Student: The target is a DNA-binding helix-turn-helix protein from Holdemania.

Target sequence: MDYNQILAKRIQELCELKQISLEMLSQKARISERTLTRIVNGLYKNPGMATIFRIAYALDMTMAEFLDFPEINDYEFSEPGWEDPEL

Starting nanobody, numbered sequentially: QLQLVESGGGLVQAGGSLRLSCTASGRDQIMGWFRQGPGKEREFVASIVWILDSTYYADSVKGRFTISRDNAKNTLYLQMNSLKSEDTAVYYCAKSDEYMGPSYLRSPRGFDVWGKGTRVTVSS

Folding the sequences together gives this model.
Amino acid sequence: MDYNQILAKRIQELCELKQISLEMLSQKARISERTLTRIVNGLYKNPGMATIFRIAYALDMTMAEFLDFPEINDYEFSEPGWEDPEL
Amino acid sequence: QLQLVESGGGLVQAGGSLRLSCTASGRDQIMGWFRQGPGKEREFVASIVWILDSTYYADSVKGRFTISRDNAKNTLYLQMNSLKSEDTAVYYCAKSDEYMGPSYLRSPRGFDVWGKGTRVTVSS
Repeated sequence: MDYNQILAKRIQELCELKQISLEMLSQKARISERTLTRIVNGLYKNPGMATIFRIAYALDMTMAEFLDFPEINDYEFSEPGWEDPEL
Repeated sequence: QLQLVESGGGLVQAGGSLRLSCTASGRDQIMGWFRQGPGKEREFVASIVWILDSTYYADSVKGRFTISRDNAKNTLYLQMNSLKSEDTAVYYCAKSDEYMGPSYLRSPRGFDVWGKGTRVTVSS
């Protein structure tokens, strides 16, 4: 499971747990419905930290609470796109 | 193109059991069972979200029906126990490539590929 899929899974879990629609989440996070749907389905490459913060706060969570799950904390950023090109 | 083919429908006495099957392809998919009784709208029965490994049920079937998938056979199942005459309907397998939120997971609008249906008749 890649980084985008890990984030998508977390957001889907929280939407089911809190019974929040993507329309409502889009409004609270101030992210377009199109962009949010892509993020939630793992089709949006490398969402920025500010975008993740907006989603977490729209879910009534701190960033720490949102990130408190093993899949993201065990993820190893070792793919070529994450390497420092100076190495 | 993806094709959904249901099987396992038939006539059964009240209190009996039946298992429906649906051959489908794909991973990271949302799949579900819907039913339509005579003169009624299609209604949600059960759905499964692969990425969450989670299942969801209509209140009317909770505790009696079980949705599952055999990943090796790419087959979706609906185990129906303690059947009632109210369960008489045409049962449809359905699939979506996108998660659209909780209400869509429980609505025909959340699904875009449908099987032709299999008839279940529960006699009293």

Tutor: The structures and binding effects, however plausible, are computed predictions rather than measurements.

Student: In the first trial, how do the binder edits M100→K and Y104→F look for binding?

Tutor: Unremarkable, with predicted binding about the same, so neither is kept. M100 only grazes the target's L22 and T37, and lysine still grazes L22. Neither ring at 104 makes a lasting contact, so there seems little to lose at either position.

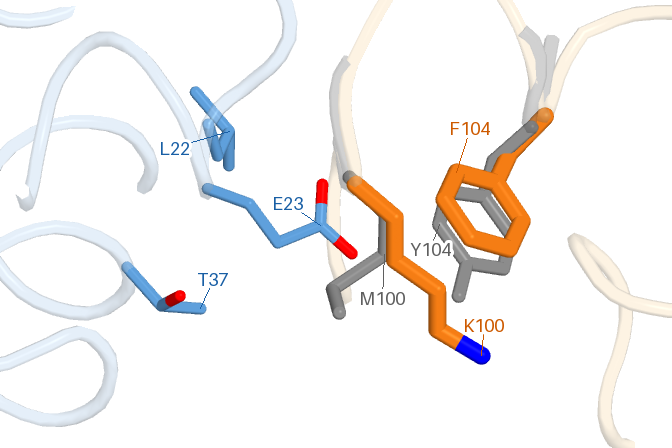
M100→K and Y104→F near target L22, E23 and T37, with old side chains gray, new ones orange and target residues blue. In every panel, a dashed line is a polar contact in that particular model; some don't hold up in repeat predictions, and the text doesn't count them.

Student: Is P102→K favourable or unfavourable?

Tutor: Very unfavourable, as predicted against the start. The binder's P102, in CDR3, rests against target C15, E16, Q19 and I20, and with lysine no reliable bound arrangement emerges. A long, charged side chain probably cannot replace a compact ring that also restrains the loop.

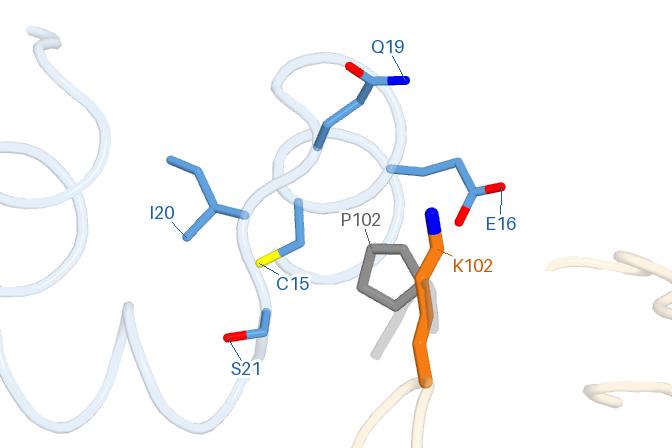
P102→K beside target C15, E16, Q19 and I20.

Student: How is binding affected by Y56→V?

Tutor: Hardly at all in the prediction, so tyrosine stays. Valine gives up the ring's contact with target E16, and the binder's R106 loses its salt bridge to that glutamate, while binder I51 gains contact with target M1. Neither lost interaction appears essential.

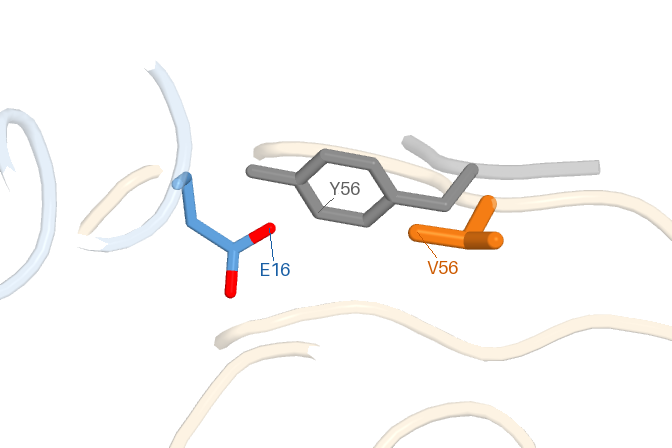
Y56→V with target E16.

Student: Does Y99→N weaken or strengthen the binder's grip?

Tutor: It is expected to weaken it greatly. Y99 lies against target Q12, C15, E16 and V40, hydrogen-bonds to E16, and makes a backbone hydrogen bond to N41. The variant cannot be placed with confidence. Asparagine is polar too, but presumably too short to cover that surface and reach E16.

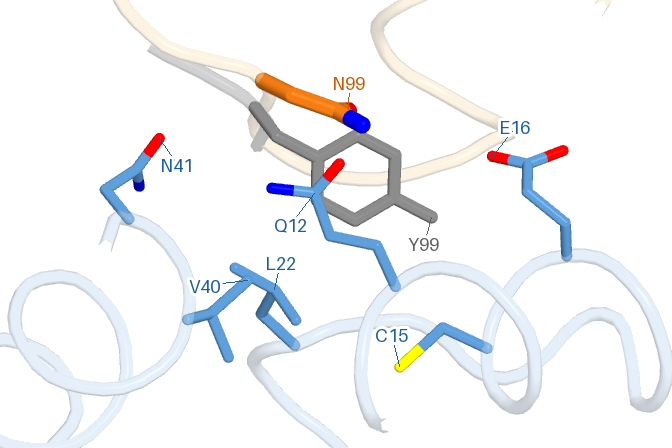
Y99→N, overlaid on the earlier pose, among target Q12, C15, E16, V40 and N41.

Student: How would you describe the impact of P102→V with Y104→N?

Tutor: Strongly negative, the prediction suggests, with no convincing complex. Losing proline's fit against target C15, E16, Q19 and I20 is the likelier cause, since Y104 has no stable contact, but this trial does not separate the edits.

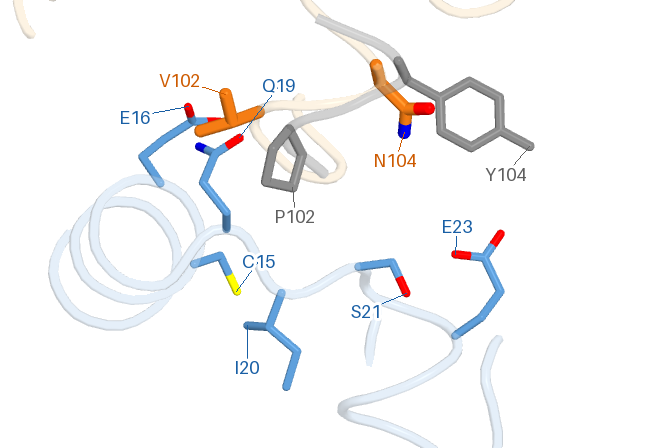
P102→V and Y104→N, overlaid on the earlier pose, near target C15, E16, Q19, I20 and E23.

Student: Does the variant with L52→V and S103→D bind more poorly or more strongly than the start?

Tutor: More strongly, by prediction, and it becomes the best design so far. The smaller valine keeps leucine's contacts with K9, Q12 and E13 on a target helix. Serine 103 has no regular partner, and aspartate sits near target E23, a like charge that would normally repel it. Binder I51 and Y99 also lose some packing. The contacts do not explain the gain, and neither edit can take sole credit.

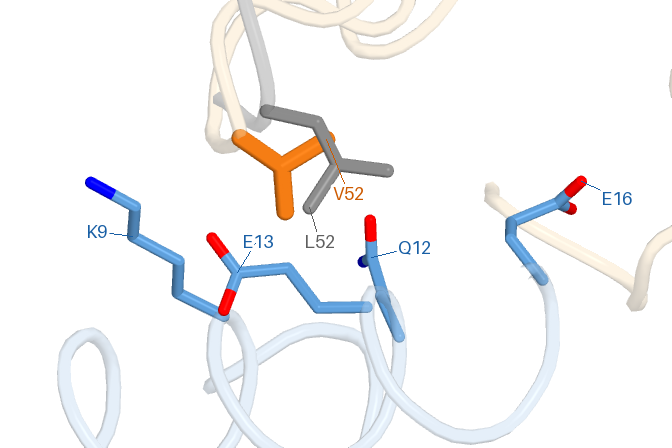
L52→V beside target K9, Q12 and E13.

Student: On that new design, how does Y99→F look?

Tutor: Poor; predicted binding deteriorates sharply. Here tyrosine touches target Q12 and E16 and retains its hydrogen bonds, whereas phenylalanine yields no dependable placement. Only the hydroxyl is removed, which suggests that its bond to E16 matters and a ring alone is insufficient.

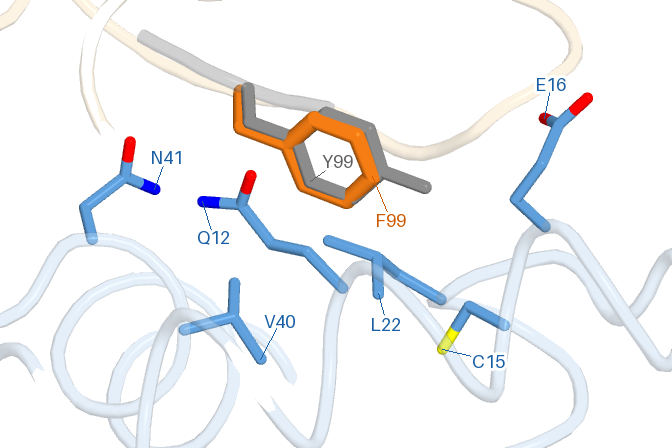
Y99→F among target Q12, E16, V40 and N41.

Student: Is E98→N favourable or unfavourable?

Tutor: Neither; it is predicted to be neutral and is not kept. Glutamate touches target T37, while asparagine touches N41 instead. The negative charge seems dispensable here.

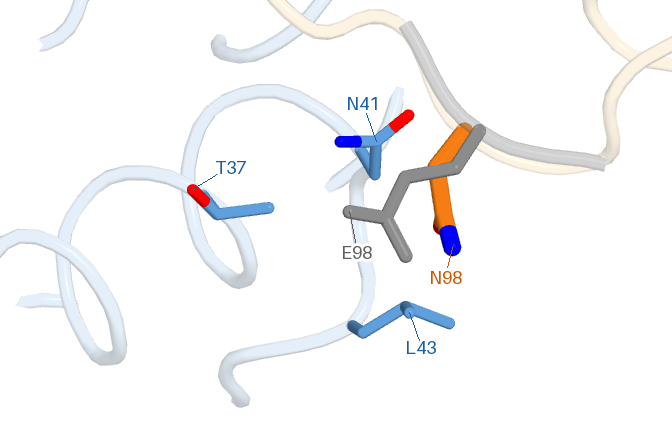
E98→N near target T37, N41 and L43.

Student: How is binding affected by I51→R with Y99→N?

Tutor: Very negatively in the prediction, which finds no trustworthy complex. Before the edits, I51 leans on target Q5 and Y99 engages Q12, E16 and N41. Y99→N is damaging alone in the starting design, so it could account for this, leaving arginine's effect unknown.

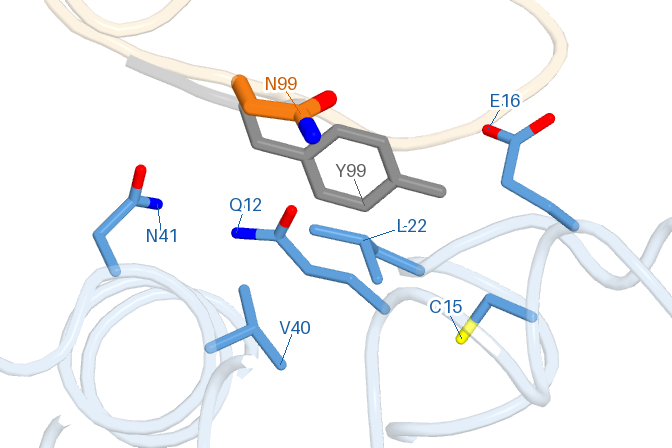
Y99→N, overlaid on the earlier pose, near target Q12, E16 and N41.

Student: Does pairing Y99→N with D103→I weaken or strengthen the grip?

Tutor: It greatly weakens the modelled grip, again leaving the binder's position uncertain. Isoleucine removes the like charge near target E23, but any relief apparently cannot make up for losing tyrosine's packing and its hydrogen bond to E16.

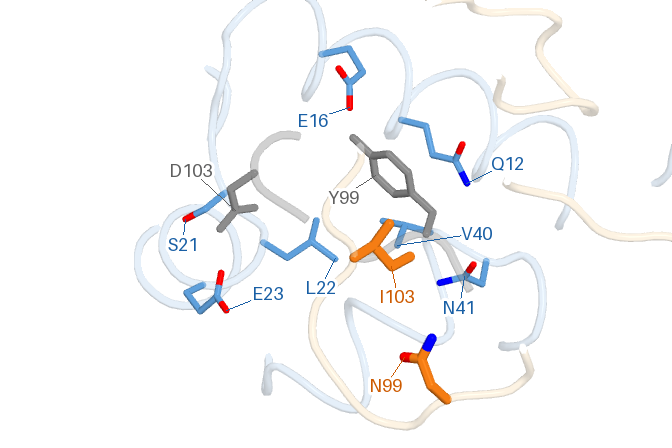
Y99→N and D103→I, overlaid on the earlier pose, near target Q12, E16, E23 and N41.

Student: How would you describe the impact of Y56→R?

Tutor: Positive, by prediction, making this the best design so far. Tyrosine's packing on target E16 gives way to a salt bridge, a natural pairing for arginine and glutamate. Meanwhile binder R106 loses its own bridge to E16, and I51 shifts from target Q5 to K9. The benefit may therefore depend on the surrounding residues.

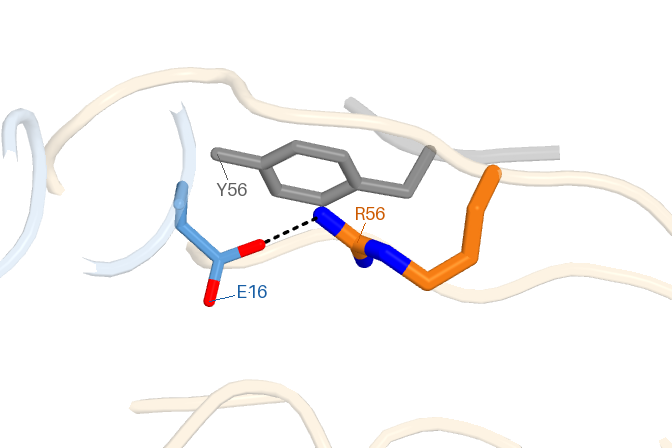
Y56→R with target E16.

Student: Does the I51→Q variant bind more poorly or more strongly than the best design so far?

Tutor: It is predicted to bind more strongly, and the edit carries forward. Isoleucine presses on target K9, whereas glutamine only brushes M1, K9 and Q12. A polar amide may suit this largely polar patch better, though the lighter contacts do not themselves explain the gain.

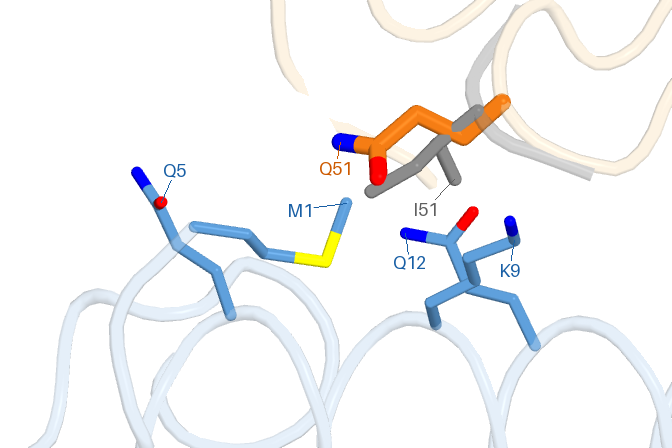
I51→Q near target M1, Q5, K9 and Q12.

Student: How do S54→D and E98→H look together?

Tutor: Poor; computed binding falls steeply, with no reliable placement. Binder S54 touches and hydrogen-bonds to target E16, while E98 rests on T37. Aspartate would replace a hydrogen-bond donor with a negative charge beside that glutamate. Repulsion is plausible, although histidine may contribute too.

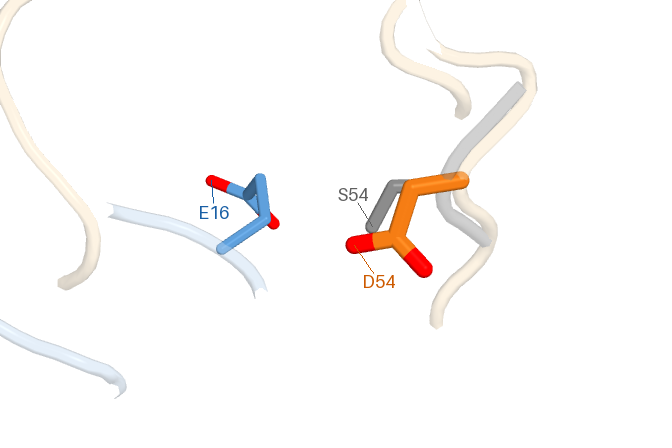
S54→D, overlaid on the earlier pose, with target E16.

Student: Is P102→S favourable or unfavourable?

Tutor: Highly unfavourable for predicted binding. Serine gains a hydrogen bond to the backbone of target I20 but gives up proline's packing on C15, Q19 and I20. As with the other replacements, the ring's shape and rigidity seem to be what is missed.

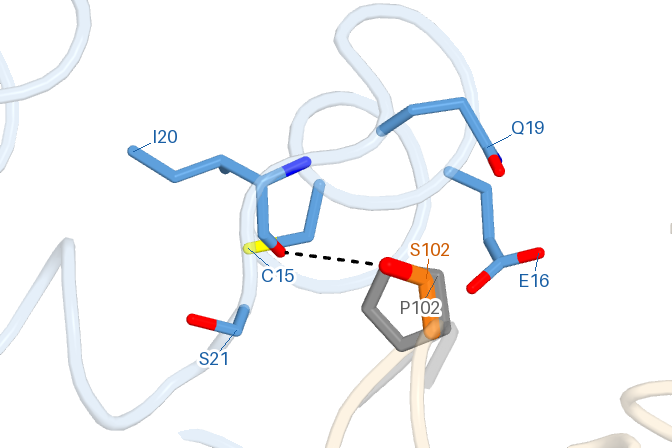
P102→S beside target C15, Q19 and I20.

Student: How is binding affected by D28→I with R56→Y?

Tutor: Positively, the prediction says, and both edits enter the best design so far. Position 28, in CDR1, has no lasting target contact either way. At 56 the salt bridge goes, but the restored tyrosine lies against target E16 and hydrogen-bonds to E16 and Q19. Binder V52 also regains contact with Q12. Since arginine beats tyrosine earlier, either the preference shifts with Q51 present or D28→I helps indirectly; the paired edits leave that open.

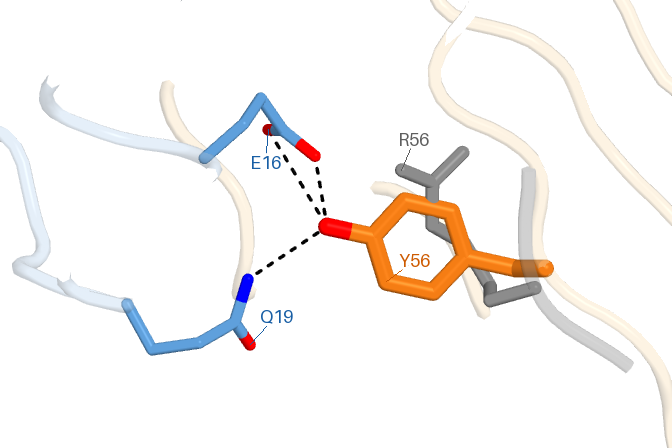
R56→Y with target E16 and Q19.

Student: Does G101→I weaken or strengthen the grip?

Tutor: It is expected to weaken it severely, so glycine stays. G101 only skims target E16 and L22, yet isoleucine leaves no credible bound arrangement. The loop between binder Y99 and P102 may lack room for a branched side chain, or need a backbone turn that glycine allows.

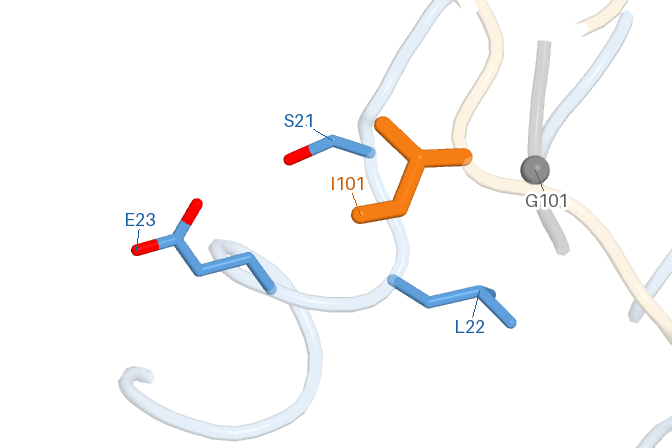
G101→I, overlaid on the earlier pose, near target S21, L22 and E23.

Student: Which design is best overall?

Tutor: The one carrying D28→I, I51→Q, L52→V and S103→D, with tyrosine back at 56. Its predicted binding is far better than the start's, and its interface is modelled confidently.

Final sequence: QLQLVESGGGLVQAGGSLRLSCTASGRIQIMGWFRQGPGKEREFVASIVWQVDSTYYADSVKGRFTISRDNAKNTLYLQMNSLKSEDTAVYYCAKSDEYMGPDYLRSPRGFDVWGKGTRVTVSS

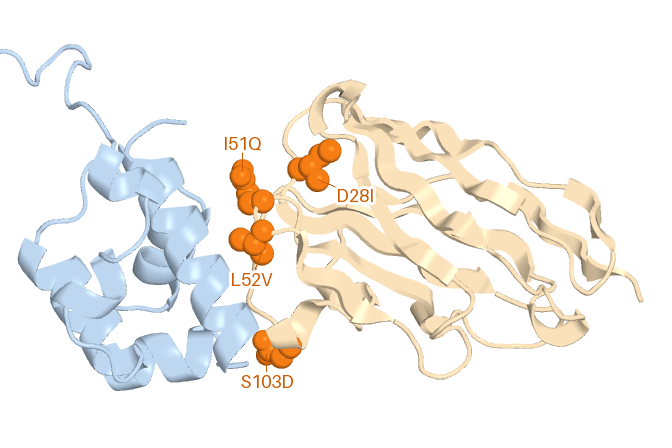
The final complex, with the target pale blue, the binder pale orange and side chains that differ from the start as orange spheres.

Student: What does this target want from a binder?

Tutor: The predictions favour hydrogen-bond donors around target E16, supplied by the binder's S54, Y56 and Y99. CDR3 appears to carry the interface: tyrosine at 99, hydroxyl included, against target Q12, E16 and V40; glycine at 101; and proline at 102 against target C15, Q19 and I20.

Elsewhere they favour glutamine at binder position 51 and, as a pair, valine at 52 with aspartate at 103, the valine lying on target K9, Q12 and E13. Binder position 56 is more forgiving, with tyrosine or arginine able to engage E16, and 98 accepts asparagine.

They argue against replacing Y99 or P102, adding bulk at 101 and, less certainly, putting a negative charge at 54 beside the target's E16.